Engineer: The target is calmodulin from Mytilus: MTDLEEISKEHLSEIKRTFELLDLNKDNKLSAKEFVKGGHFIGVNMTLQQAQQMIKEIDTDGNGYIEYDEYKSIMSKQLKEMDRRIDKKKALYMKNFKKYDTDNSGEVDLGELKKVMSGCKMTEEEIEKQFNEADVNGDGKISYSEFVKYFCEI

The starting binder is a nanobody, numbered sequentially along its chain: EVQLVESGGGLVQPGGSLRLSCAASGSIFKSTAMAWYRQAPGKGRELVAGISKRKRTLYADSVKGRFTISRDNAKNTLYLQMNSLRPEDTAVYYCAFIGSRQRFFLFRFYWGQGTLVTVSS

In silico complex, binder last:
């Protein structure tokens, strides 16, 4: 098992940048008000009560603020769990795409993409748009490993 | 894949102006906020300005009153108007698109390749 800090260098950078963006007054602490304001900045509606509840779950000393080390610890754990879920999701989609790749080309056509993606929350129109954008050479086929990479990581 | 292309950097004299642009292409999902960051030689990348999808803005203190961030949501394009430029503004400027895909306010940052701004006489 890799060290949490070692495996998370890119993630630790994201955690630091997120904290700095949320910490609008630069006091190196996050209040419930800063969570609400930062959430609204990125289009997340959050009430003050919801933010207070989140802080209560994280704030081990009960001072009503989240310090960087507390934030870093919790977000590091969440990133590791997210990575595990993404890896499992990628494996599932790769397995499903491989059912249609009988010639082992690494590619699928639009019909096959629609079948694999039938259980997700994309409309057929959205799927078709993504297929056409990925089919840069216009041959009616796309690399499903690249598609899975971007679809699952976002 | 998300691709971000910055333009508008260059060499300018102190007191001059530049306008940076950043266009997103290849994005198939969403972003909710955008920002400009900069990195001077030997220093870390720092926030310059941010703008929400609803066009609320924030600025680093060092650039307030001199820089203006704006966005065109129809074109997925981010702008930075830089006025009254100073030598300490010299840096590689990076466009960032910021998405929230996680419950705990962890953001995903999508970075461009950067555009160099040099302020020197």
């Amino acid at each position: 098992m890799t060290d949490l800090e070692e495996i998370s260098k890119e993630h630790l950078s994201e955690i630091k940048r997120t904290f700095e963006l949320l910490d609008l007054n630069k006091d190196n602490k996050l209040s419930a008000k800063e969570f609400v304001k930062g959430g609204h900045f990125i289009g997340v509606n959050m009430t003050l009560q919801q933010a207070q509840q989140m802080i209560k779950e994280i704030d081990t000393d009960g001072n009503g603020y989240i310090e960087y080390d507390e934030y870093k610890s919790i977000m590091s754990k969440q990133l590791k769990e997210m990575d595990r879920r993404i890896d499992k999701k990628k494996a599932l989609y790769m397995k499903n795409f491989k059912k249609y790749d009988t010639d082992n080309s690494g590619e699928v056509d639009l019909g096959e993409l629609k079948k694999v993606m039938s259980g997700c929350k994309m409309t057929e129109e959205e799927i078709e748009k993504q297929f056409n954008e990925a089919d840069v050479n216009g041959d009616g086929k796309i690399s499903y490993s690249e598609f899975v990479k971007y679809f699952c990581e976002i | 894949e998300v691709q971000l292309v910055e333009s508008g950097g260059g060499l300018v004299q102190p007191g001059g102006s530049l306008r940076l642009s950043c266009a997103a292409s290849g994005s198939i999902f969403k972003s909710t906020a955008m920002a400009w960051y900069r990195q001077a030689p030997g220093k870390g990348r720092e926030l310059v300005a941010g703008i929400s999808k609803r066009k609320r803005t924030l600025y680093a203190d060092s650039v307030k009153g001199r820089f203006t961030i704006s966005r065109d949501n129809a074109k997925n394009t981010l702008y930075l108007q830089m006025n009254s430029l100073r030598p300490e503004d010299t840096a590689v400027y990076y466009c960032a698109f910021i998405g929230s895909r996680q419950r705990f306010f962890l953001f995903r940052f999508y970075w461009g390749q950067g555009t160099l701004v040099t302020v020197s006489s």

Analyst: Every structure and binding outcome here comes from computation rather than experiment.

Engineer: Might a binder carrying F107T and Y110E be expected to bind more poorly than the start?

Analyst: No; predicted binding is similar. Both CDR3 edits replace an aromatic ring with a polar group, but neither design is placed reliably on the target, so their contacts cannot be compared. The start remains the running best.

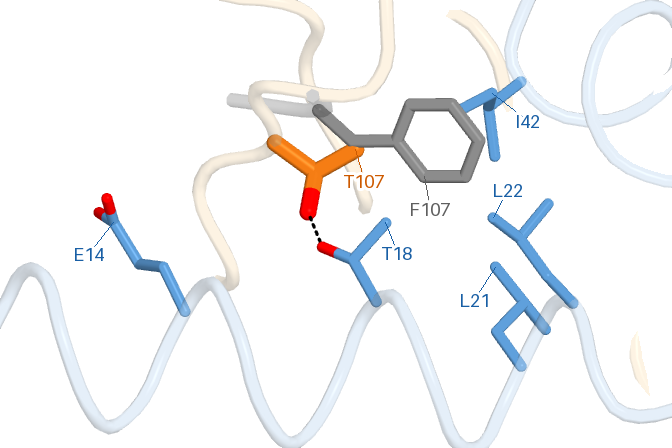
F107T near target T18, L21, L22 and I42, with the old side chain gray, the new one orange and target residues blue. These views use one predicted model apiece and draw its polar contacts as dashes; some don't hold up in repeat predictions, and the text doesn't count them.

Engineer: Rate F104Y, also in CDR3: helps, hurts, or neutral?

Analyst: Neutral, by prediction, and it is not kept. The tyrosine lies against target M54, I58, I74, M75 and Q78, but the original phenylalanine's placement is too uncertain to call that a gain.

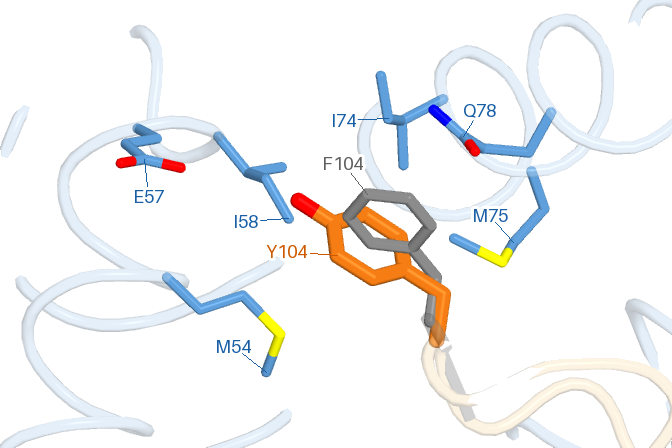
F104Y with target M54, I58, I74, M75 and Q78.

Engineer: Suppose I28V in CDR1 and F109N in CDR3 were introduced. What would happen to binding?

Analyst: It is predicted to weaken, so both are dropped. Each removes hydrophobic surface, but without a dependable pose, contacts cannot explain the loss, and neither edit can be singled out.

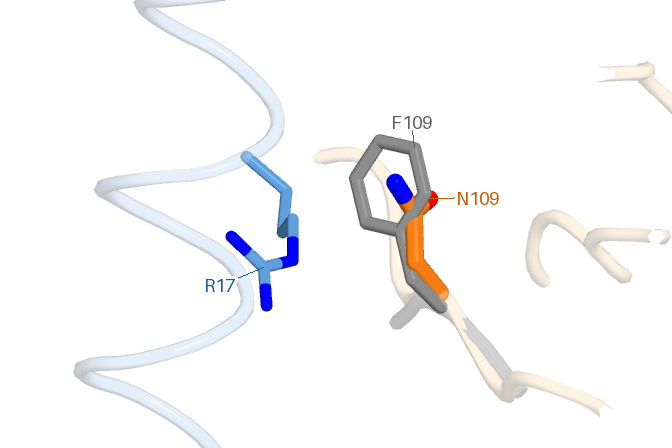
F109N beside target R17, with the old binder laid onto the new pose.

Engineer: Might S52G, in CDR2, be expected to weaken binding?

Analyst: No; similar binding is expected. Glycine, having no side chain, only grazes target F41, while the serine's contacts in the start are uncertain. Serine stays.

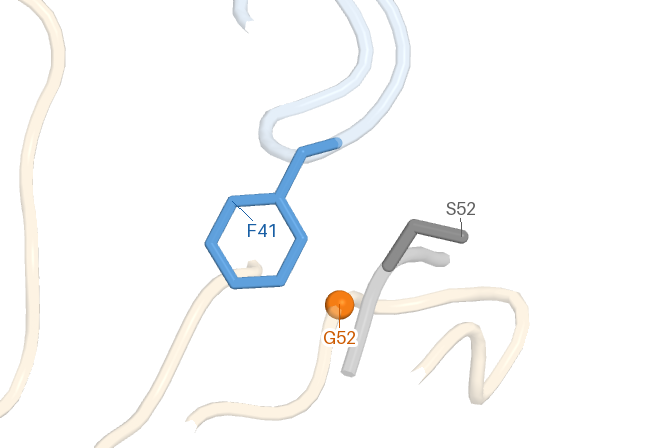
S52G beside target F41.

Engineer: Rate L106I in CDR3: helps, hurts, or neutral?

Analyst: Neutral, as modelled. The edit moves a branch while preserving size and hydrophobicity. Neither version settles convincingly on the target, and the edit is set aside.

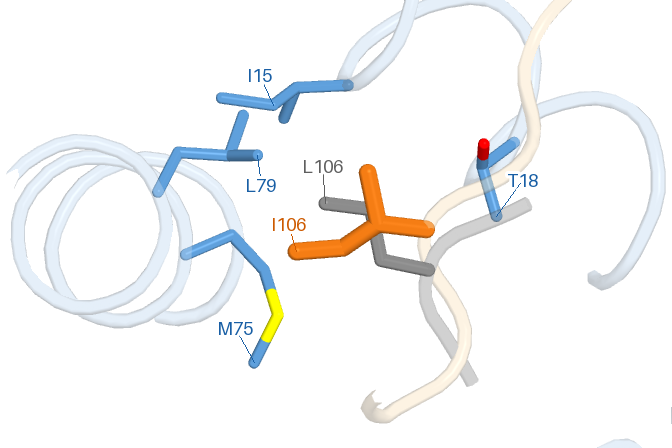
L106I with target I15, T18, M75 and L79.

Engineer: Suppose CDR3 took R101Y. What would happen?

Analyst: Little change in binding is predicted. A positive charge gives way to an aromatic ring, with no trustworthy contacts for either. The start is still the running best.

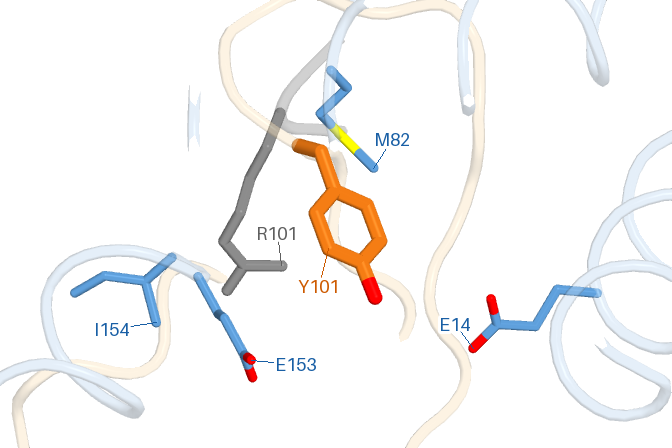
R101Y with target E14, M82, E153 and I154.

Engineer: Might the R54E variant be expected to bind more poorly?

Analyst: No; it is predicted to bind better. With this CDR2 charge reversal, the binder gains a credible pose. Its E54 only brushes target H40, so direct contact does not explain the improvement. R54E is carried forward in the new running best.

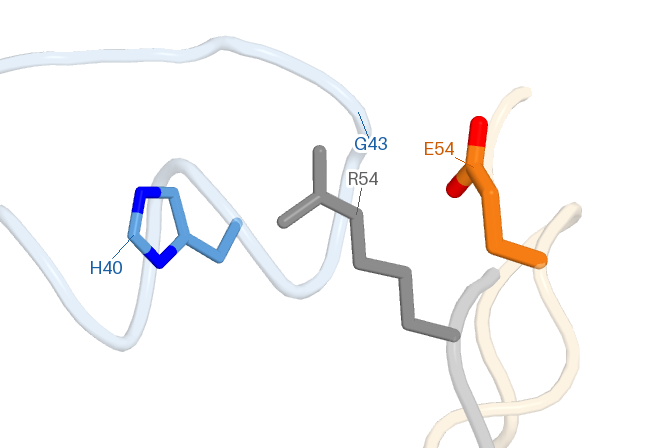
R54E near target H40 and G43.

Engineer: Rate L106G on that background: helps, hurts, or neutral?

Analyst: It hurts predicted binding and is discarded. Binder L106 rests against target I15 and L79, whereas the glycine variant has no reliable placement. Stripping away a hydrophobic contact and loosening the loop could both contribute.

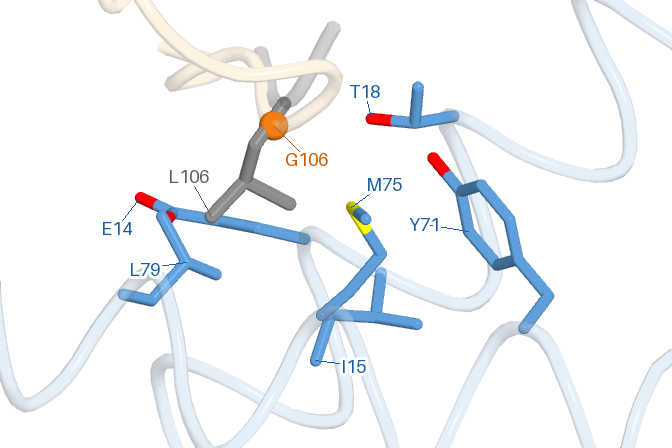
L106G with target E14, I15, M75 and L79.

Engineer: Suppose K30G in CDR1 and L106V were introduced together. What would happen?

Analyst: Predicted binding improves greatly. Binder K30 only skims target Q130 and I154, and G30 is similarly peripheral at target Y150. Binder V106 keeps the leucine's contacts with target I15 and L79 and adds E14 and M75.

Elsewhere, binder S27 now nestles against target I142 and S143 and hydrogen-bonds to the latter's backbone, while binder I28 leaves target Y150 and binder R101 leaves target M82. Valine may fit its patch more neatly, and glycine may let CDR1 reseat, but the credit cannot be divided. Both join the running best.

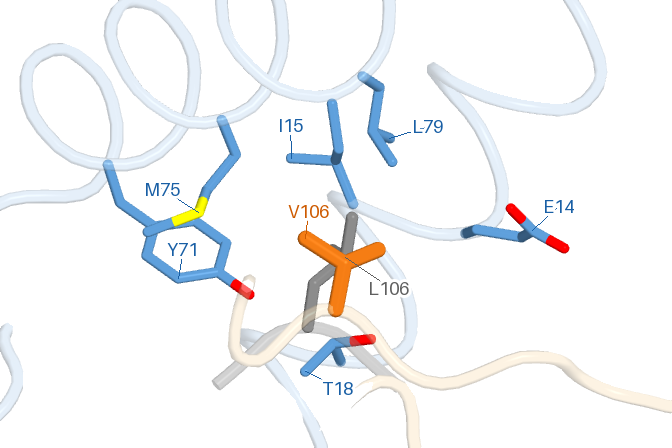
L106V with target E14, I15, M75 and L79.

Engineer: Might Q102P, in CDR3, be expected to weaken binding?

Analyst: No; stronger binding is expected. The glutamine has no consistent partner, while proline sits against target Y150, E153 and I154. Its ring offers a compact nonpolar surface and restricts the backbone, which may steady the loop. Q102P joins the running best.

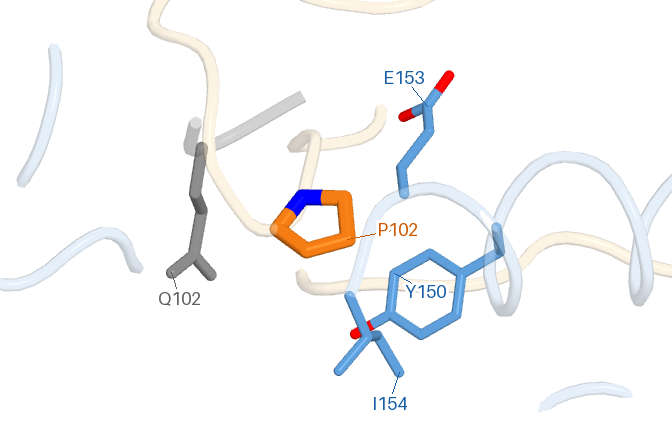
Q102P with target Y150, E153 and I154, the old binder laid onto the new pose.

Engineer: Rate G26R in CDR1: helps, hurts, or neutral?

Analyst: It hurts, by prediction. Binder G26 forms a backbone-to-backbone hydrogen bond with target V136; arginine loses it and makes only glancing contact with target E133 and Y150. The pose shifts. Binder F29 trades target A134 for I154, and binder S27 loses its packing on target I142 and its bond to S143.

Binder T32 and R108 gain hydrogen bonds to the backbones of target I42 and E153, respectively, apparently too little compensation. Glycine probably permits a close approach that bulk prevents, and it stays.

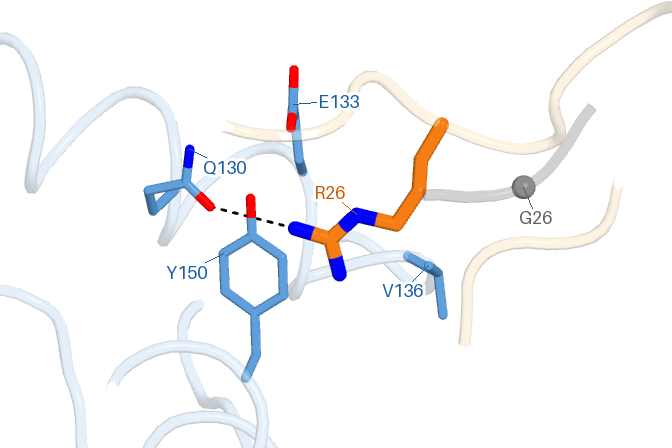
G26R with target Q130, E133, V136 and Y150.

Engineer: Suppose G50D in CDR2 and I98E in CDR3 were introduced. What would happen?

Analyst: Predicted binding falls sharply, and neither is kept. In the running best, binder G50 lightly touches target F41, and binder I98 lies against target L21 and I42. The variant cannot be placed with confidence. Burying carboxylates against those nonpolar residues is probably costly, though either edit could dominate.

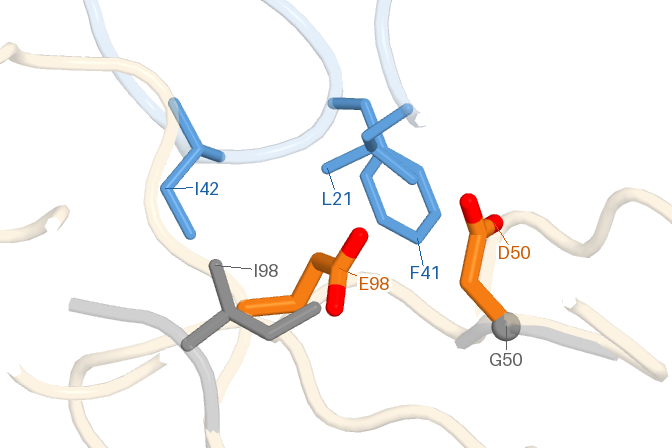
I98E and G50D near target L21, F41 and I42, with the variant laid onto the earlier design's pose.

Engineer: Might the Y110F variant be expected to bind more poorly?

Analyst: No; computed binding is similar. Removing the hydroxyl removes a hydrogen bond to target E146, and phenylalanine finds no lasting contact. That suggests the bond contributes little, perhaps because water can replace it. The running best keeps tyrosine.

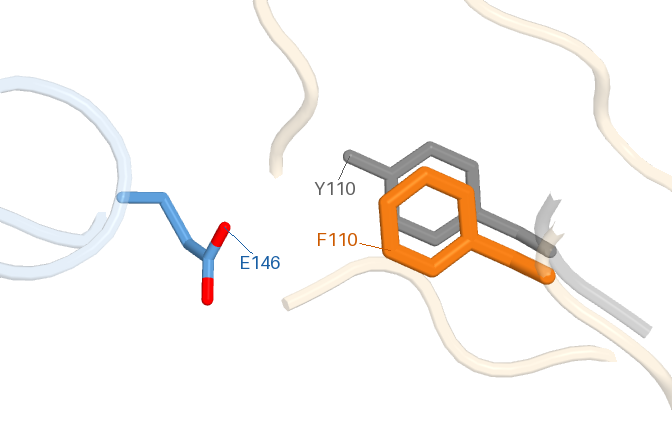
Y110F beside target E146.

Engineer: Rate G26Y with F109L: helps, hurts, or neutral?

Analyst: The pair hurts predicted binding severely and is dropped. Beforehand, binder G26 bonds to the backbone of target V136, and binder F109 rests on target R17 and T18; afterward, the pose is uncertain. Tyrosine may crowd the backbone contact, and leucine may cover less surface than the ring, but this trial does not separate them.

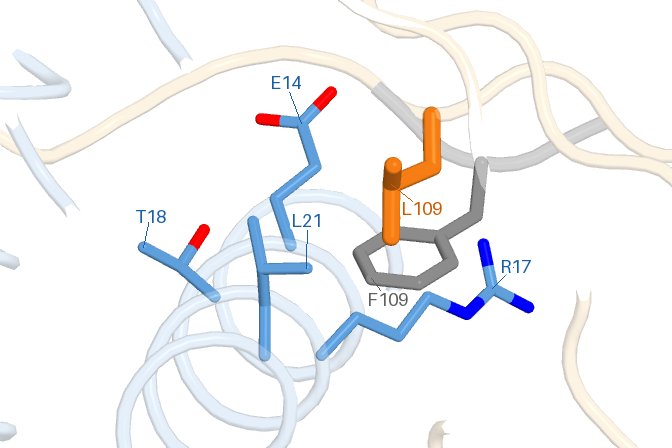
F109L with target E14, R17, T18 and L21.

Engineer: Suppose R101N were introduced. What would happen?

Analyst: Much weaker binding is expected, so arginine stays. Binder R101 forms salt bridges with target E14 and E153 and leans on L79. The short, neutral asparagine scarcely reaches target M82. Binder G26 also loses its bond to target V136, and binder F29 leaves target I142. Binder E1 no longer sits near the like charge of target E146, evidently small relief.

The salt bridges plausibly anchor this pose. R101Y may be neutral in the starting design because there is no settled pose to disrupt.

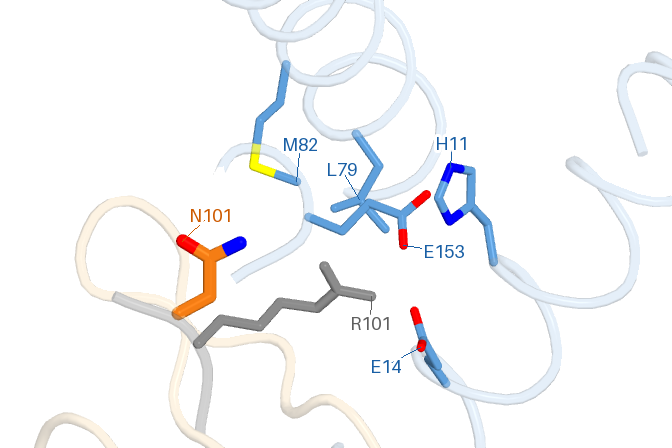
R101N with target E14, L79, M82 and E153.

Engineer: Which design is best overall?

Analyst: The one carrying K30G, R54E, Q102P and L106V. It is predicted to bind far better than the start, with moderate confidence in its interface.

Its sequence is: EVQLVESGGGLVQPGGSLRLSCAASGSIFGSTAMAWYRQAPGKGRELVAGISKEKRTLYADSVKGRFTISRDNAKNTLYLQMNSLRPEDTAVYYCAFIGSRPRFFVFRFYWGQGTLVTVSS

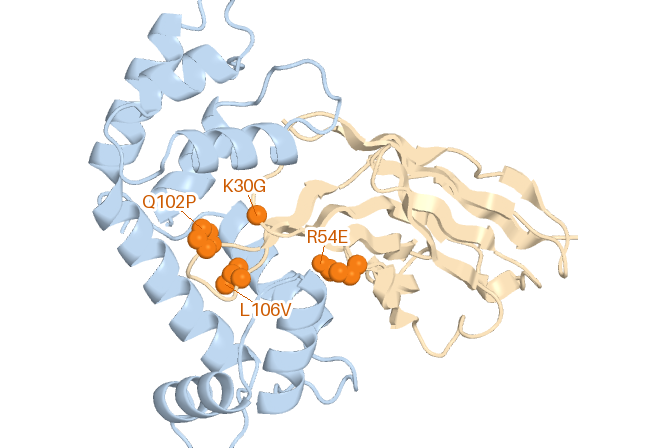
The whole final complex, with the target pale blue, the binder pale orange and side chains that differ from the start as orange spheres.

Engineer: What does this target want from a binder?

Analyst: The predictions favor a largely hydrophobic CDR3 against the target's helices, with a long, positive side chain at binder 101 reaching target E14 and E153. They favor proline at 102 beside target Y150, and an aliphatic side chain at 106 against target I15 and L79, with valine doing best in company with K30G.

Binder I98, F104, F105 and F107 cover nonpolar target residues including L21, L22, F35, I42 and L79, and binder F109 covers target R17 and T18, although their individual contributions are not established. In CDR1, the predictions favor glycine at 26 for its backbone bond to target V136, with binder S27 and F29 against target I142. Glutamate at binder 54 is favored for reasons the contacts leave open, while the hydroxyl at 110 looks dispensable.

They argue against bulk at binder 26, glycine at 106, a short neutral residue at 101, and acids at 50 and 98 together. Replacing F109 also warrants caution, since both paired edits involving it weaken predicted binding.